The target was a bacterial nucleotidyltransferase family protein.

Target sequence: MEQRPEVLQAADRIINFCFFFAIDDVYYKMIGGAEMTHDVSAIQTILSPVFDSYDISRAVLFGSVAKGTATDNSDLDLMVDSKLRGLKFVGFMEAVRQAVGMPVDILNISHIEKGSRIEHEINSTGVTIYEK

Starting nanobody, numbered sequentially along the chain: QVQLVETGGGLVQAGGSLRLSCVASGGTFKILIMGWFRQAPGKERDFVAGILAGNGDTYYQDSVKGRFTISRDNAKNTVYLQMNSLKPEDTAVYYCKAKALVRDGEPTVQPVWGRGTLVTVSS

Computed backbone of the complex, before any changes:
Amino acid sequence: MEQRPEVLQAADRIINFCFFFAIDDVYYKMIGGAEMTHDVSAIQTILSPVFDSYDISRAVLFGSVAKGTATDNSDLDLMVDSKLRGLKFVGFMEAVRQAVGMPVDILNISHIEKGSRIEHEINSTGVTIYEK
Amino acid sequence: QVQLVETGGGLVQAGGSLRLSCVASGGTFKILIMGWFRQAPGKERDFVAGILAGNGDTYYQDSVKGRFTISRDNAKNTVYLQMNSLKPEDTAVYYCKAKALVRDGEPTVQPVWGRGTLVTVSS
Repeated sequence: MEQRPEVLQAADRIINFCFFFAIDDVYYKMIGGAEMTHDVSAIQTILSPVFDSYDISRAVLFGSVAKGTATDNSDLDLMVDSKLRGLKFVGFMEAVRQAVGMPVDILNISHIEKGSRIEHEINSTGVTIYEK
Repeated sequence: QVQLVETGGGLVQAGGSLRLSCVASGGTFKILIMGWFRQAPGKERDFVAGILAGNGDTYYQDSVKGRFTISRDNAKNTVYLQMNSLKPEDTAVYYCKAKALVRDGEPTVQPVWGRGTLVTVSS
């Protein structure tokens, strides 16, 4: 079943408006889960300099963005191996948020409990996007 | 502080061409993303084209694909927008935007906007 042209045009504008240069407030949108899978390469490209600057050892993307099922309400979920603490970790989270233009949830590997739901999700959906 | 300065706007007849430039300068920084937005009178600001600094991948709004080309000169921290086959509907103030990794002590990522350049396409 083919979509009408006007629906496709509206979706393309929403994707362009939200995907690449999302407004700093909470508004962004993704159309279709497969679109987020293709964007993993863009996220990796954008964030590599940020990870270098904050001395991150490894970063793993997980959750809906990693699975290609992200929606306009999804966060970017990252697990990182870092020595950042306190305000420096908060500053790093903000730098990632600014770079990708969407809300982020970043966990240090040292704070992930063995056997937890989050460990399971990282193990099942995780994509390593940065190492050393 | 990182600043963006756009040049190249002006008046052109429909079917004509213009090349916009945006130069980033000021302080110590690395550009992550650069691109163009435009705002027509009475409308909201819309995305036009963007480029990733790390790998050069480009993105375009559908209404400009095939007519506009974004490019970058990494050595000059400059982005260009070559606009061909211009239409009256392309009339707008064009704004350059970047996301920059700034090293003024603690590293930060900052969105930066230019002041805009007016493009008028007459029919």

Nothing here was measured in a binding experiment; all structures and outcomes are computed predictions.

The first variant put tryptophan in place of Gly50 and serine in place of Asn55, both in the binder's CDR2. Predicted affinity was far lower than for the starting design. Gly50 had only grazed target Phe21, while Asn55 had lain against target Thr45 and hydrogen-bonded to it. The variant could not be placed reliably on the target, so its contacts are unknown. The large indole may have lacked room, or the shorter serine may have fallen short of the threonine.

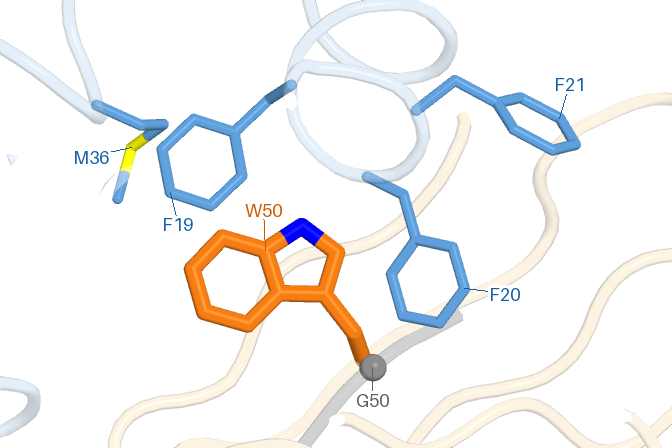
Tryptophan in place of binder Gly50 near target Phe20, Phe21 and Met36, with the old residue in gray, the new in orange and the target's in blue. Dashes in these pictures mark polar contacts in a single prediction; some don't hold up in repeat predictions, and the text doesn't count them.

In CDR3, glutamate in place of Leu101 came with leucine in place of Pro111. The result was a large predicted loss. Leu101 had rested on target Pro49 and Ser53, and Pro111 had just reached target Gln98. No dependable complex emerged, but a carboxylate is costly to remove from water and would plausibly be a poor substitute for leucine against a proline ring. Losing the binder's proline could also have loosened the loop.

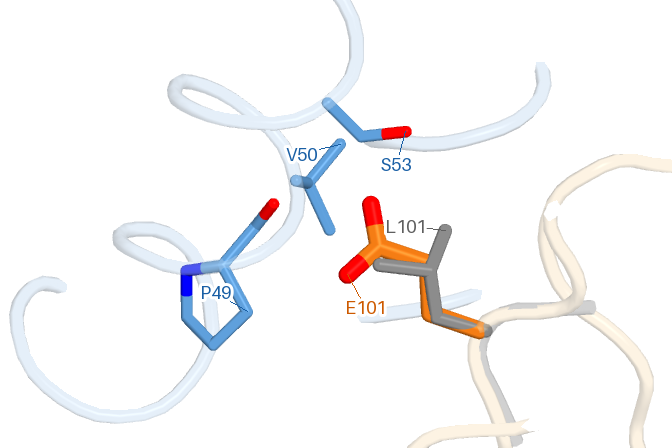
Glutamate in place of binder Leu101, beside target Pro49, Val50 and Ser53.

With serine in place of Gly54 in CDR2 and arginine in place of Leu101, the nanobody was predicted to bind far worse than the starting design. Gly54 had made only glancing contact with target Thr45. The new binding arrangement was uncertain, but charges of both signs had now fared badly opposite target Pro49. That suggests a preference for a nonpolar side chain, although each charge had arrived with a second mutation.

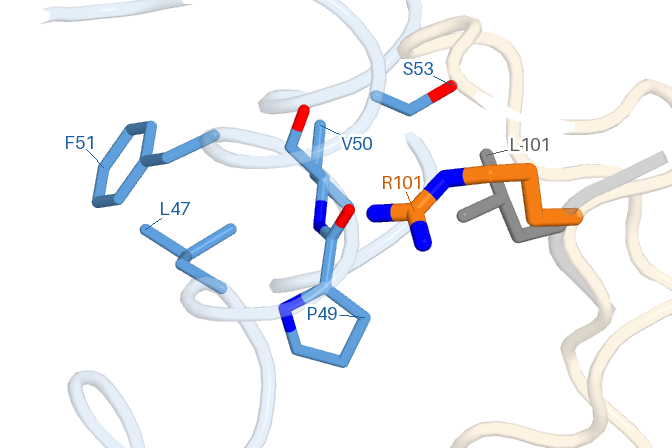
Arginine in place of binder Leu101, near target Pro49, Val50 and Ser53.

Next came isoleucine in place of Gly50 and, in CDR3, phenylalanine in place of Lys97. Predicted affinity decreased sharply, and the starting design remained the running best. Both original residues had faced target Phe21, the lysine packing against it and the glycine scarcely touching. Although hydrophobic groups generally suit an aromatic neighbour, two bulky ones may have crowded this spot. There was no trustworthy structure in which to check.

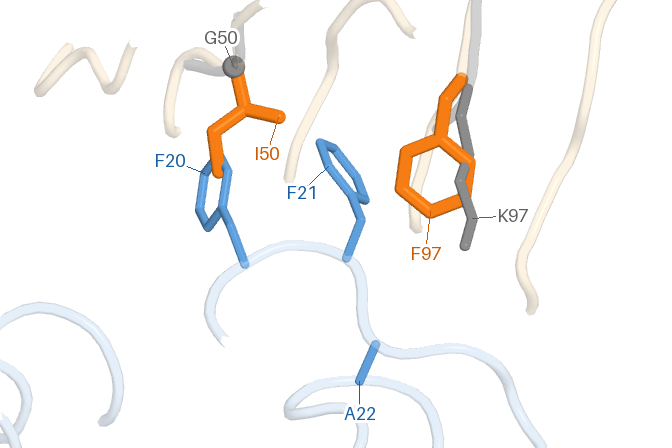
Phenylalanine in place of binder Lys97 and isoleucine in place of Gly50, near target Phe20, Phe21 and Ala22.

Isoleucine in place of Leu52 in CDR2 was paired with glutamate in place of Gln110 in CDR3. The modelled interface improved, and this variant became the running best. Ile52 covered the same target residues as the leucine (Ala42, Thr45 and Ile46), while position 110 had no consistent contact before or after.

The binder shifted, however. Its Ile33 gained packing against target Val26 and Tyr27, and its framework Phe37 reached Val26, while its Lys99 drew away from target Ala99. Isoleucine branches closer to the backbone than leucine and may have encouraged a fit with more hydrophobic contact, but the two mutations cannot be credited separately. Both were carried forward.

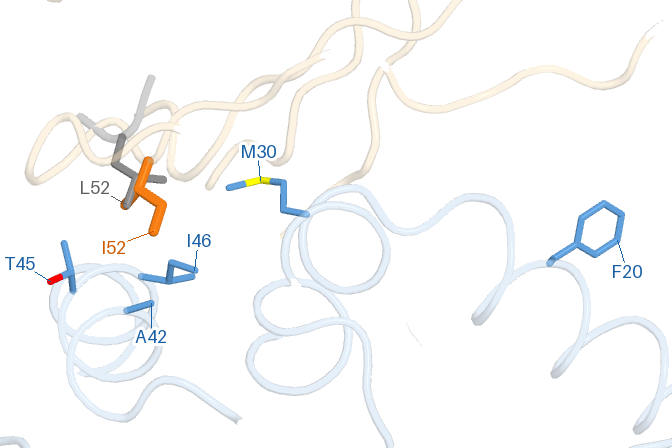
Isoleucine in place of binder Leu52, with target Met30, Ala42, Thr45 and Ile46.

Proline in place of Arg103 and alanine in place of Pro111, both in CDR3, left predicted affinity about the same and were not kept. Position 103 brushed target Ser53 with either side chain, and Ala111 gave up a faint contact with target Gln98. The binder moved, restoring the contact of Lys99 with target Ala99 but losing those that Ile33 and Phe37 had just gained. Neither replaced side chain appeared essential, in keeping with their marginal contacts.

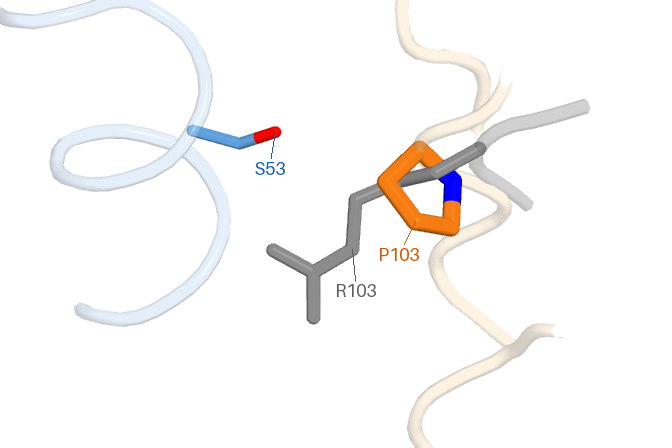
Proline in place of binder Arg103, next to target Ser53.

A variant with phenylalanine in place of Tyr59 in CDR2 and asparagine in place of Pro107 in CDR3 had much lower predicted affinity. Tyr59 had leaned on target Met30. Pro107 had nestled against target Ser53 and Tyr54, with its backbone hydrogen-bonded to that tyrosine. No reliable placement was found. A flexible, polar asparagine might have lost the proline's snug fit, though the missing hydroxyl at position 59 could also have mattered.

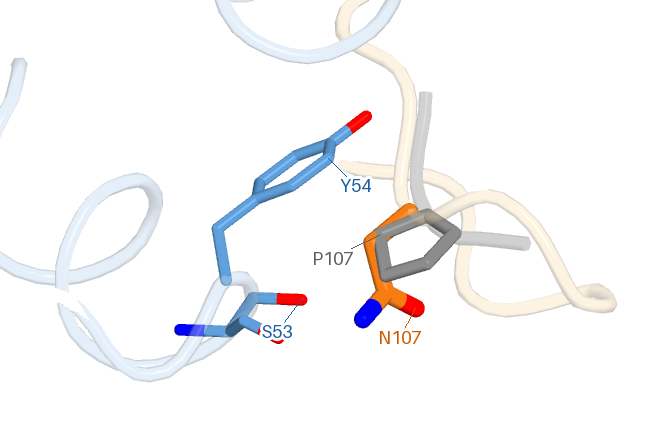
Asparagine in place of binder Pro107, facing target Ser53 and Tyr54.

Serine in place of Gly54 was then combined with serine in place of Pro107, giving a large predicted loss. The complex was too uncertain to interpret. Serine lacks the ring that had met target Ser53 and Tyr54, so poorer packing was again a reasonable guess. Yet Gly54, despite hardly touching target Thr45, may have allowed a CDR2 backbone shape that other residues adopt less easily.

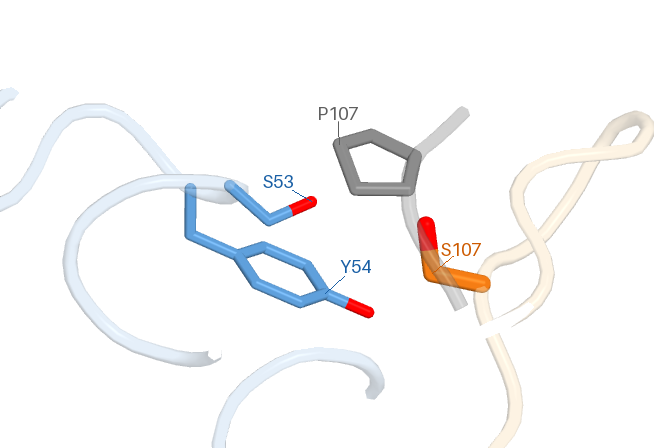
Serine in place of binder Pro107, with target Ser53 and Tyr54.

With valine in place of Ile52 and asparagine in place of Val109 in CDR3, the modelled interface deteriorated severely. Ile52 had sat on target Ala42, Thr45 and Ile46, and Val109 on target Ala95, Gln98 and Ala99. The new contacts could not be established. One mutation removed a carbon and the other offered a polar amide to two alanines, so nonpolar packing may have suffered at both patches.

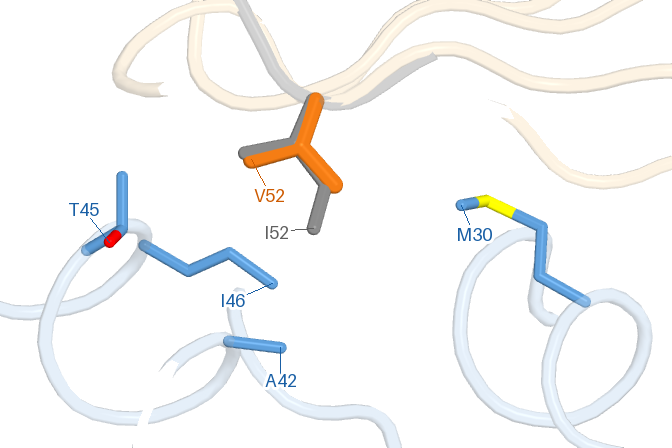
Valine in place of binder Ile52, near target Met30, Ala42, Thr45 and Ile46.

Another variant carried histidine in place of Gly35 in CDR1 and aspartate in place of Gly50. It was predicted to bind much worse than the running best. The glycines had lightly touched target Val26 and Met30, respectively, and their replacements yielded no credible complex. Sparse contact need not mean spare room: these glycines may have left space for hydrophobic target side chains, which larger polar residues would obstruct.

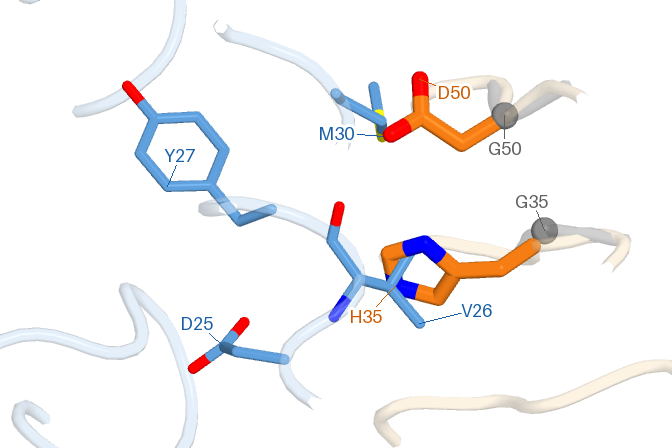
Aspartate in place of binder Gly50 and histidine in place of Gly35, near target Val26, Tyr27 and Met30.

Valine in place of Ala100 and leucine in place of Arg103 were tried together in CDR3. Predicted affinity increased, and both were carried forward in the new running best. Position 100 made no lasting target contact in either form, and Leu103 only skimmed target Ser53, as the arginine had. Elsewhere, binder Lys99 regained target Ala99, while binder Lys30 lost its packing against target Pro49. These small changes do not readily explain the gain; an effect on the loop's own shape is possible.

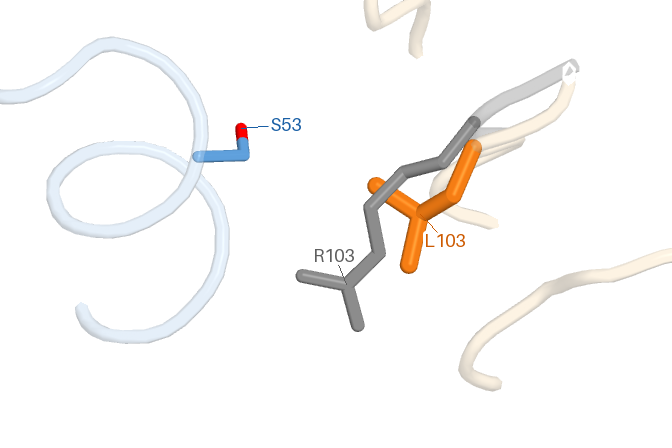
Leucine in place of binder Arg103, next to target Ser53.

Histidine in place of Lys97, together with alanine in place of Leu101, brought a steep predicted loss. In the running best, Lys97 lay against target Asp24 and Val26, and Leu101 still covered target Pro49 and Ser53. Lysine's hydrocarbon stem and positive tip plausibly suited that valine and aspartate better than a shorter, mostly neutral histidine, and alanine lacks leucine's reach. With no settled structure for the variant, either explanation remained open.

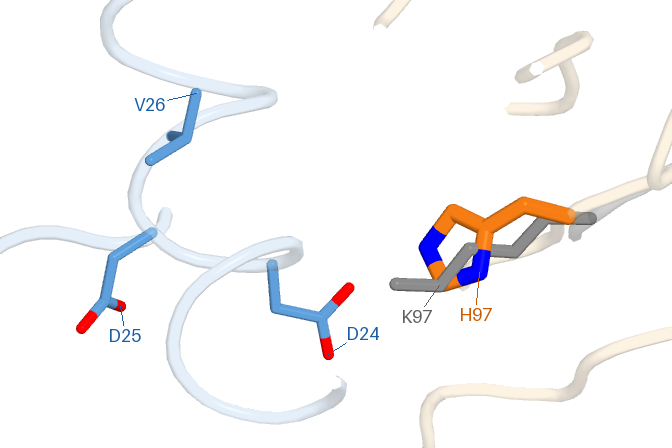
Histidine in place of binder Lys97, beside target Asp24, Asp25 and Val26.

For valine in place of Tyr59 and valine in place of Pro107, predicted affinity was lower. The local contacts survived: Val59 still met target Met30, and Val107 kept both the packing against target Ser53 and Tyr54 and the backbone hydrogen bond. The binder shifted, though, so that its Leu101 traded target Ser53 for Val50 and its Glu106 lost a salt bridge to target Lys88. Valine may have mimicked proline better than the polar replacements had, but keeping the same neighbours did not ensure an equally good fit.

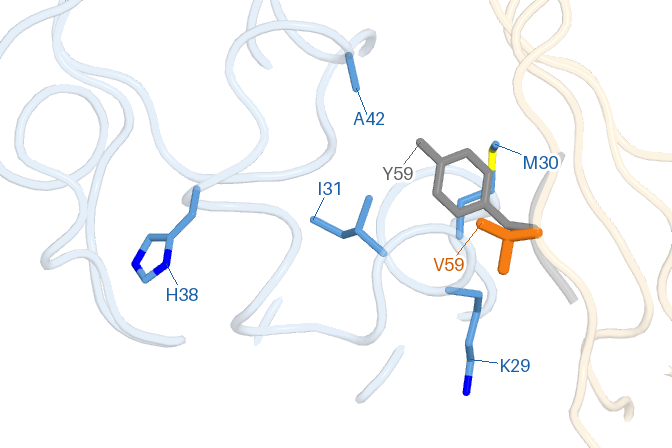
Valine in place of binder Tyr59, near target Lys29, Met30 and Ile31.

Proline in place of Glu106 in CDR3, with alanine in place of Pro111, made little difference to predicted affinity, so the running best stood. Neither new residue held a steady contact, and the salt bridge to target Lys88 disappeared. As the binder resettled, its Ile33, Phe37 and Phe47 picked up target Phe20, Phe21 and Phe17, respectively. In exchange, its Ile33, Tyr59 and Lys99 lost packing against target Tyr27, Met30 and Gln98. The salt bridge seemed dispensable, although the new contacts with aromatic rings may have offset its loss.

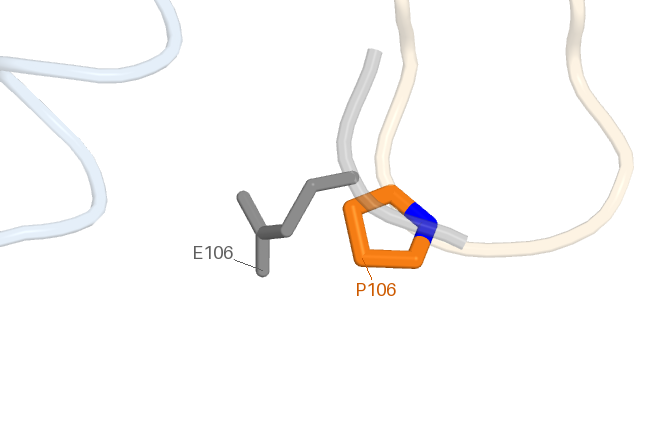
Proline in place of binder Glu106, with no target residue near enough to be drawn.

Arginine in place of Leu32 in CDR1 accompanied serine in place of Tyr59, and the modelled interface deteriorated greatly. Leu32 had packed against target Pro49 and Tyr59 against target Met30, but where the variant would sit was unclear. Both target partners are nonpolar, so a charge beside the proline and a small hydroxyl side chain beside the methionine were probably poor matches.

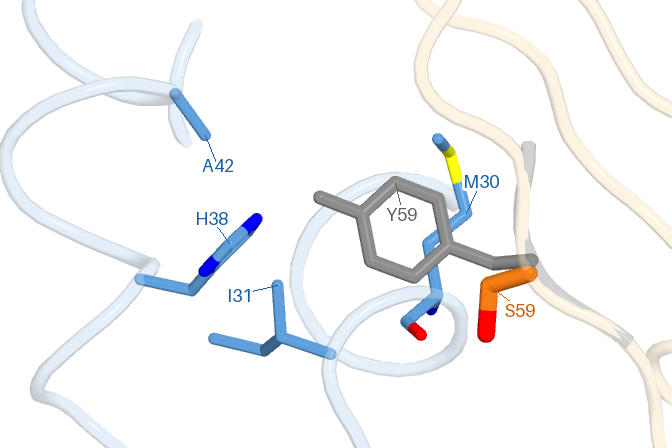
Serine in place of binder Tyr59, near target Met30, Ile31, His38 and Ala42.

Given tyrosine in place of Leu101 and asparagine in place of Val109, the binder was predicted to bind far worse. No convincing complex was obtained. Tyrosine may have been too large for the leucine's seat on target Pro49 and Ser53. Asparagine at 109 had now featured in two large losses, consistent with target Ala95 and Ala99 favoring a nonpolar partner, though neither variant tested it alone.

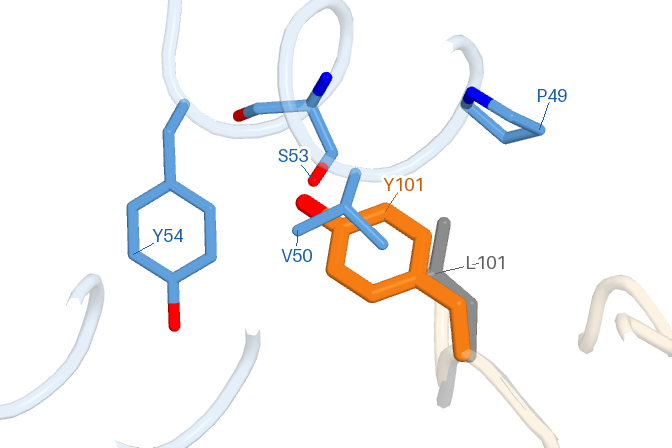
Tyrosine in place of binder Leu101, beside target Pro49, Val50, Ser53 and Tyr54.

Proline in place of Ile33 in CDR1 and tyrosine in place of Ile52 decreased predicted affinity by a wide margin. The two isoleucines had shared target Ile46, with Ile33 also reaching target Tyr27 and Ile52 reaching target Met30, Ala42 and Thr45. The variant's position could not be pinned down. Proline may have distorted the CDR1 backbone, and tyrosine may have overfilled a site that accommodated leucine or isoleucine.

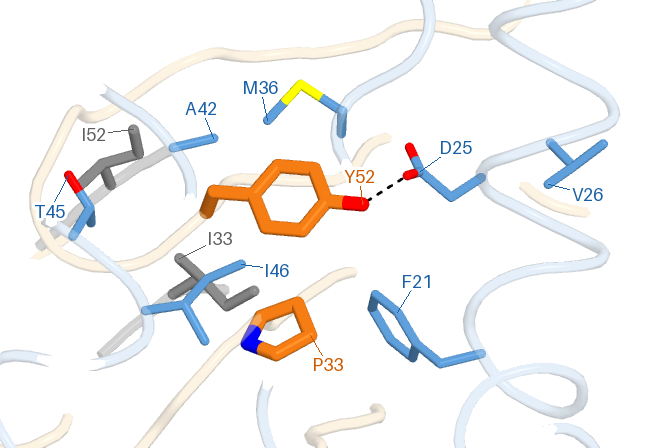
Tyrosine in place of binder Ile52 and proline in place of Ile33, near target Val26, Ala42, Thr45 and Ile46.

Tyrosine in place of Lys99 and arginine in place of Val109, both in CDR3, produced a large predicted loss. Lys99 had hydrogen-bonded to the backbone of target Gln98 and lain along Gln98 and Ala99, a patch it shared with binder Val109. No new contacts could be assigned with confidence. A rigid tyrosine might not reproduce the lysine's bond, and a long, charged arginine would probably fit poorly where valine had sat.

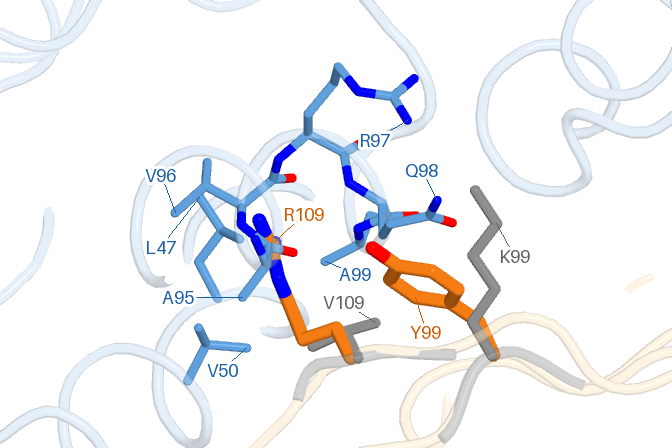
Arginine in place of binder Val109 and tyrosine in place of Lys99, facing target Ala95, Gln98 and Ala99.

The best design overall carried isoleucine in place of Leu52, valine in place of Ala100, leucine in place of Arg103 and glutamate in place of Gln110. It was predicted to bind far better than the starting nanobody, and its interface was modelled with confidence.

Final sequence: QVQLVETGGGLVQAGGSLRLSCVASGGTFKILIMGWFRQAPGKERDFVAGIIAGNGDTYYQDSVKGRFTISRDNAKNTVYLQMNSLKPEDTAVYYCKAKVLVLDGEPTVEPVWGRGTLVTVSS

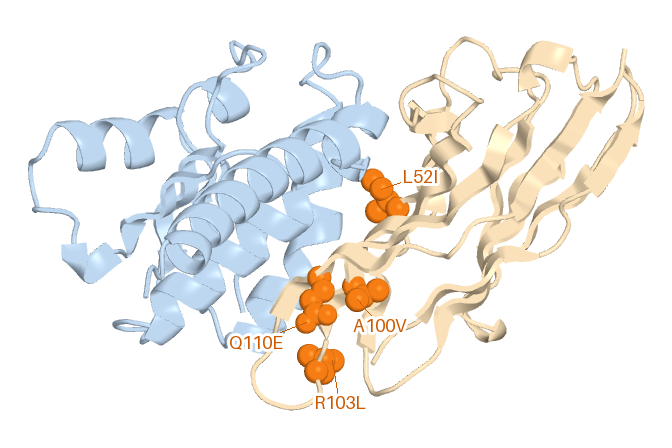
The whole final complex, with the target in pale blue, the binder in pale orange and the side chains that differ from the start as orange spheres.

Taken together, the predictions favored a binder that covers the target's helices with closely fitting nonpolar side chains. Binder Ile33 and Ile52 met around target Ile46, binder Phe47 and Tyr59 covered target Met30, and the framework's Phe37 and Trp113 reached target Val26 and Phe20, respectively. Binder Leu32 and Leu101 shared target Pro49, binder Pro107 combined packing with a backbone hydrogen bond at target Tyr54, and the binder's compact Val109 suited target Ala95 and Ala99. Long, flexible lysines served at binder position 97, beside target Asp24 and Val26, and at 99, bonded to the backbone of target Gln98.

Because mutations came in pairs, preferences at single positions remain inferences. The predictions tolerated change at binder positions with little or no contact (100, 103, 110 and 111), and even at the salt-bridging Glu106. They argued against enlarging the binder's glycines at 35, 50 and 54, replacing its two interface lysines with rings, putting charged or small polar residues at its nonpolar contacts, and straying from the size of leucine or isoleucine at 52 and 101.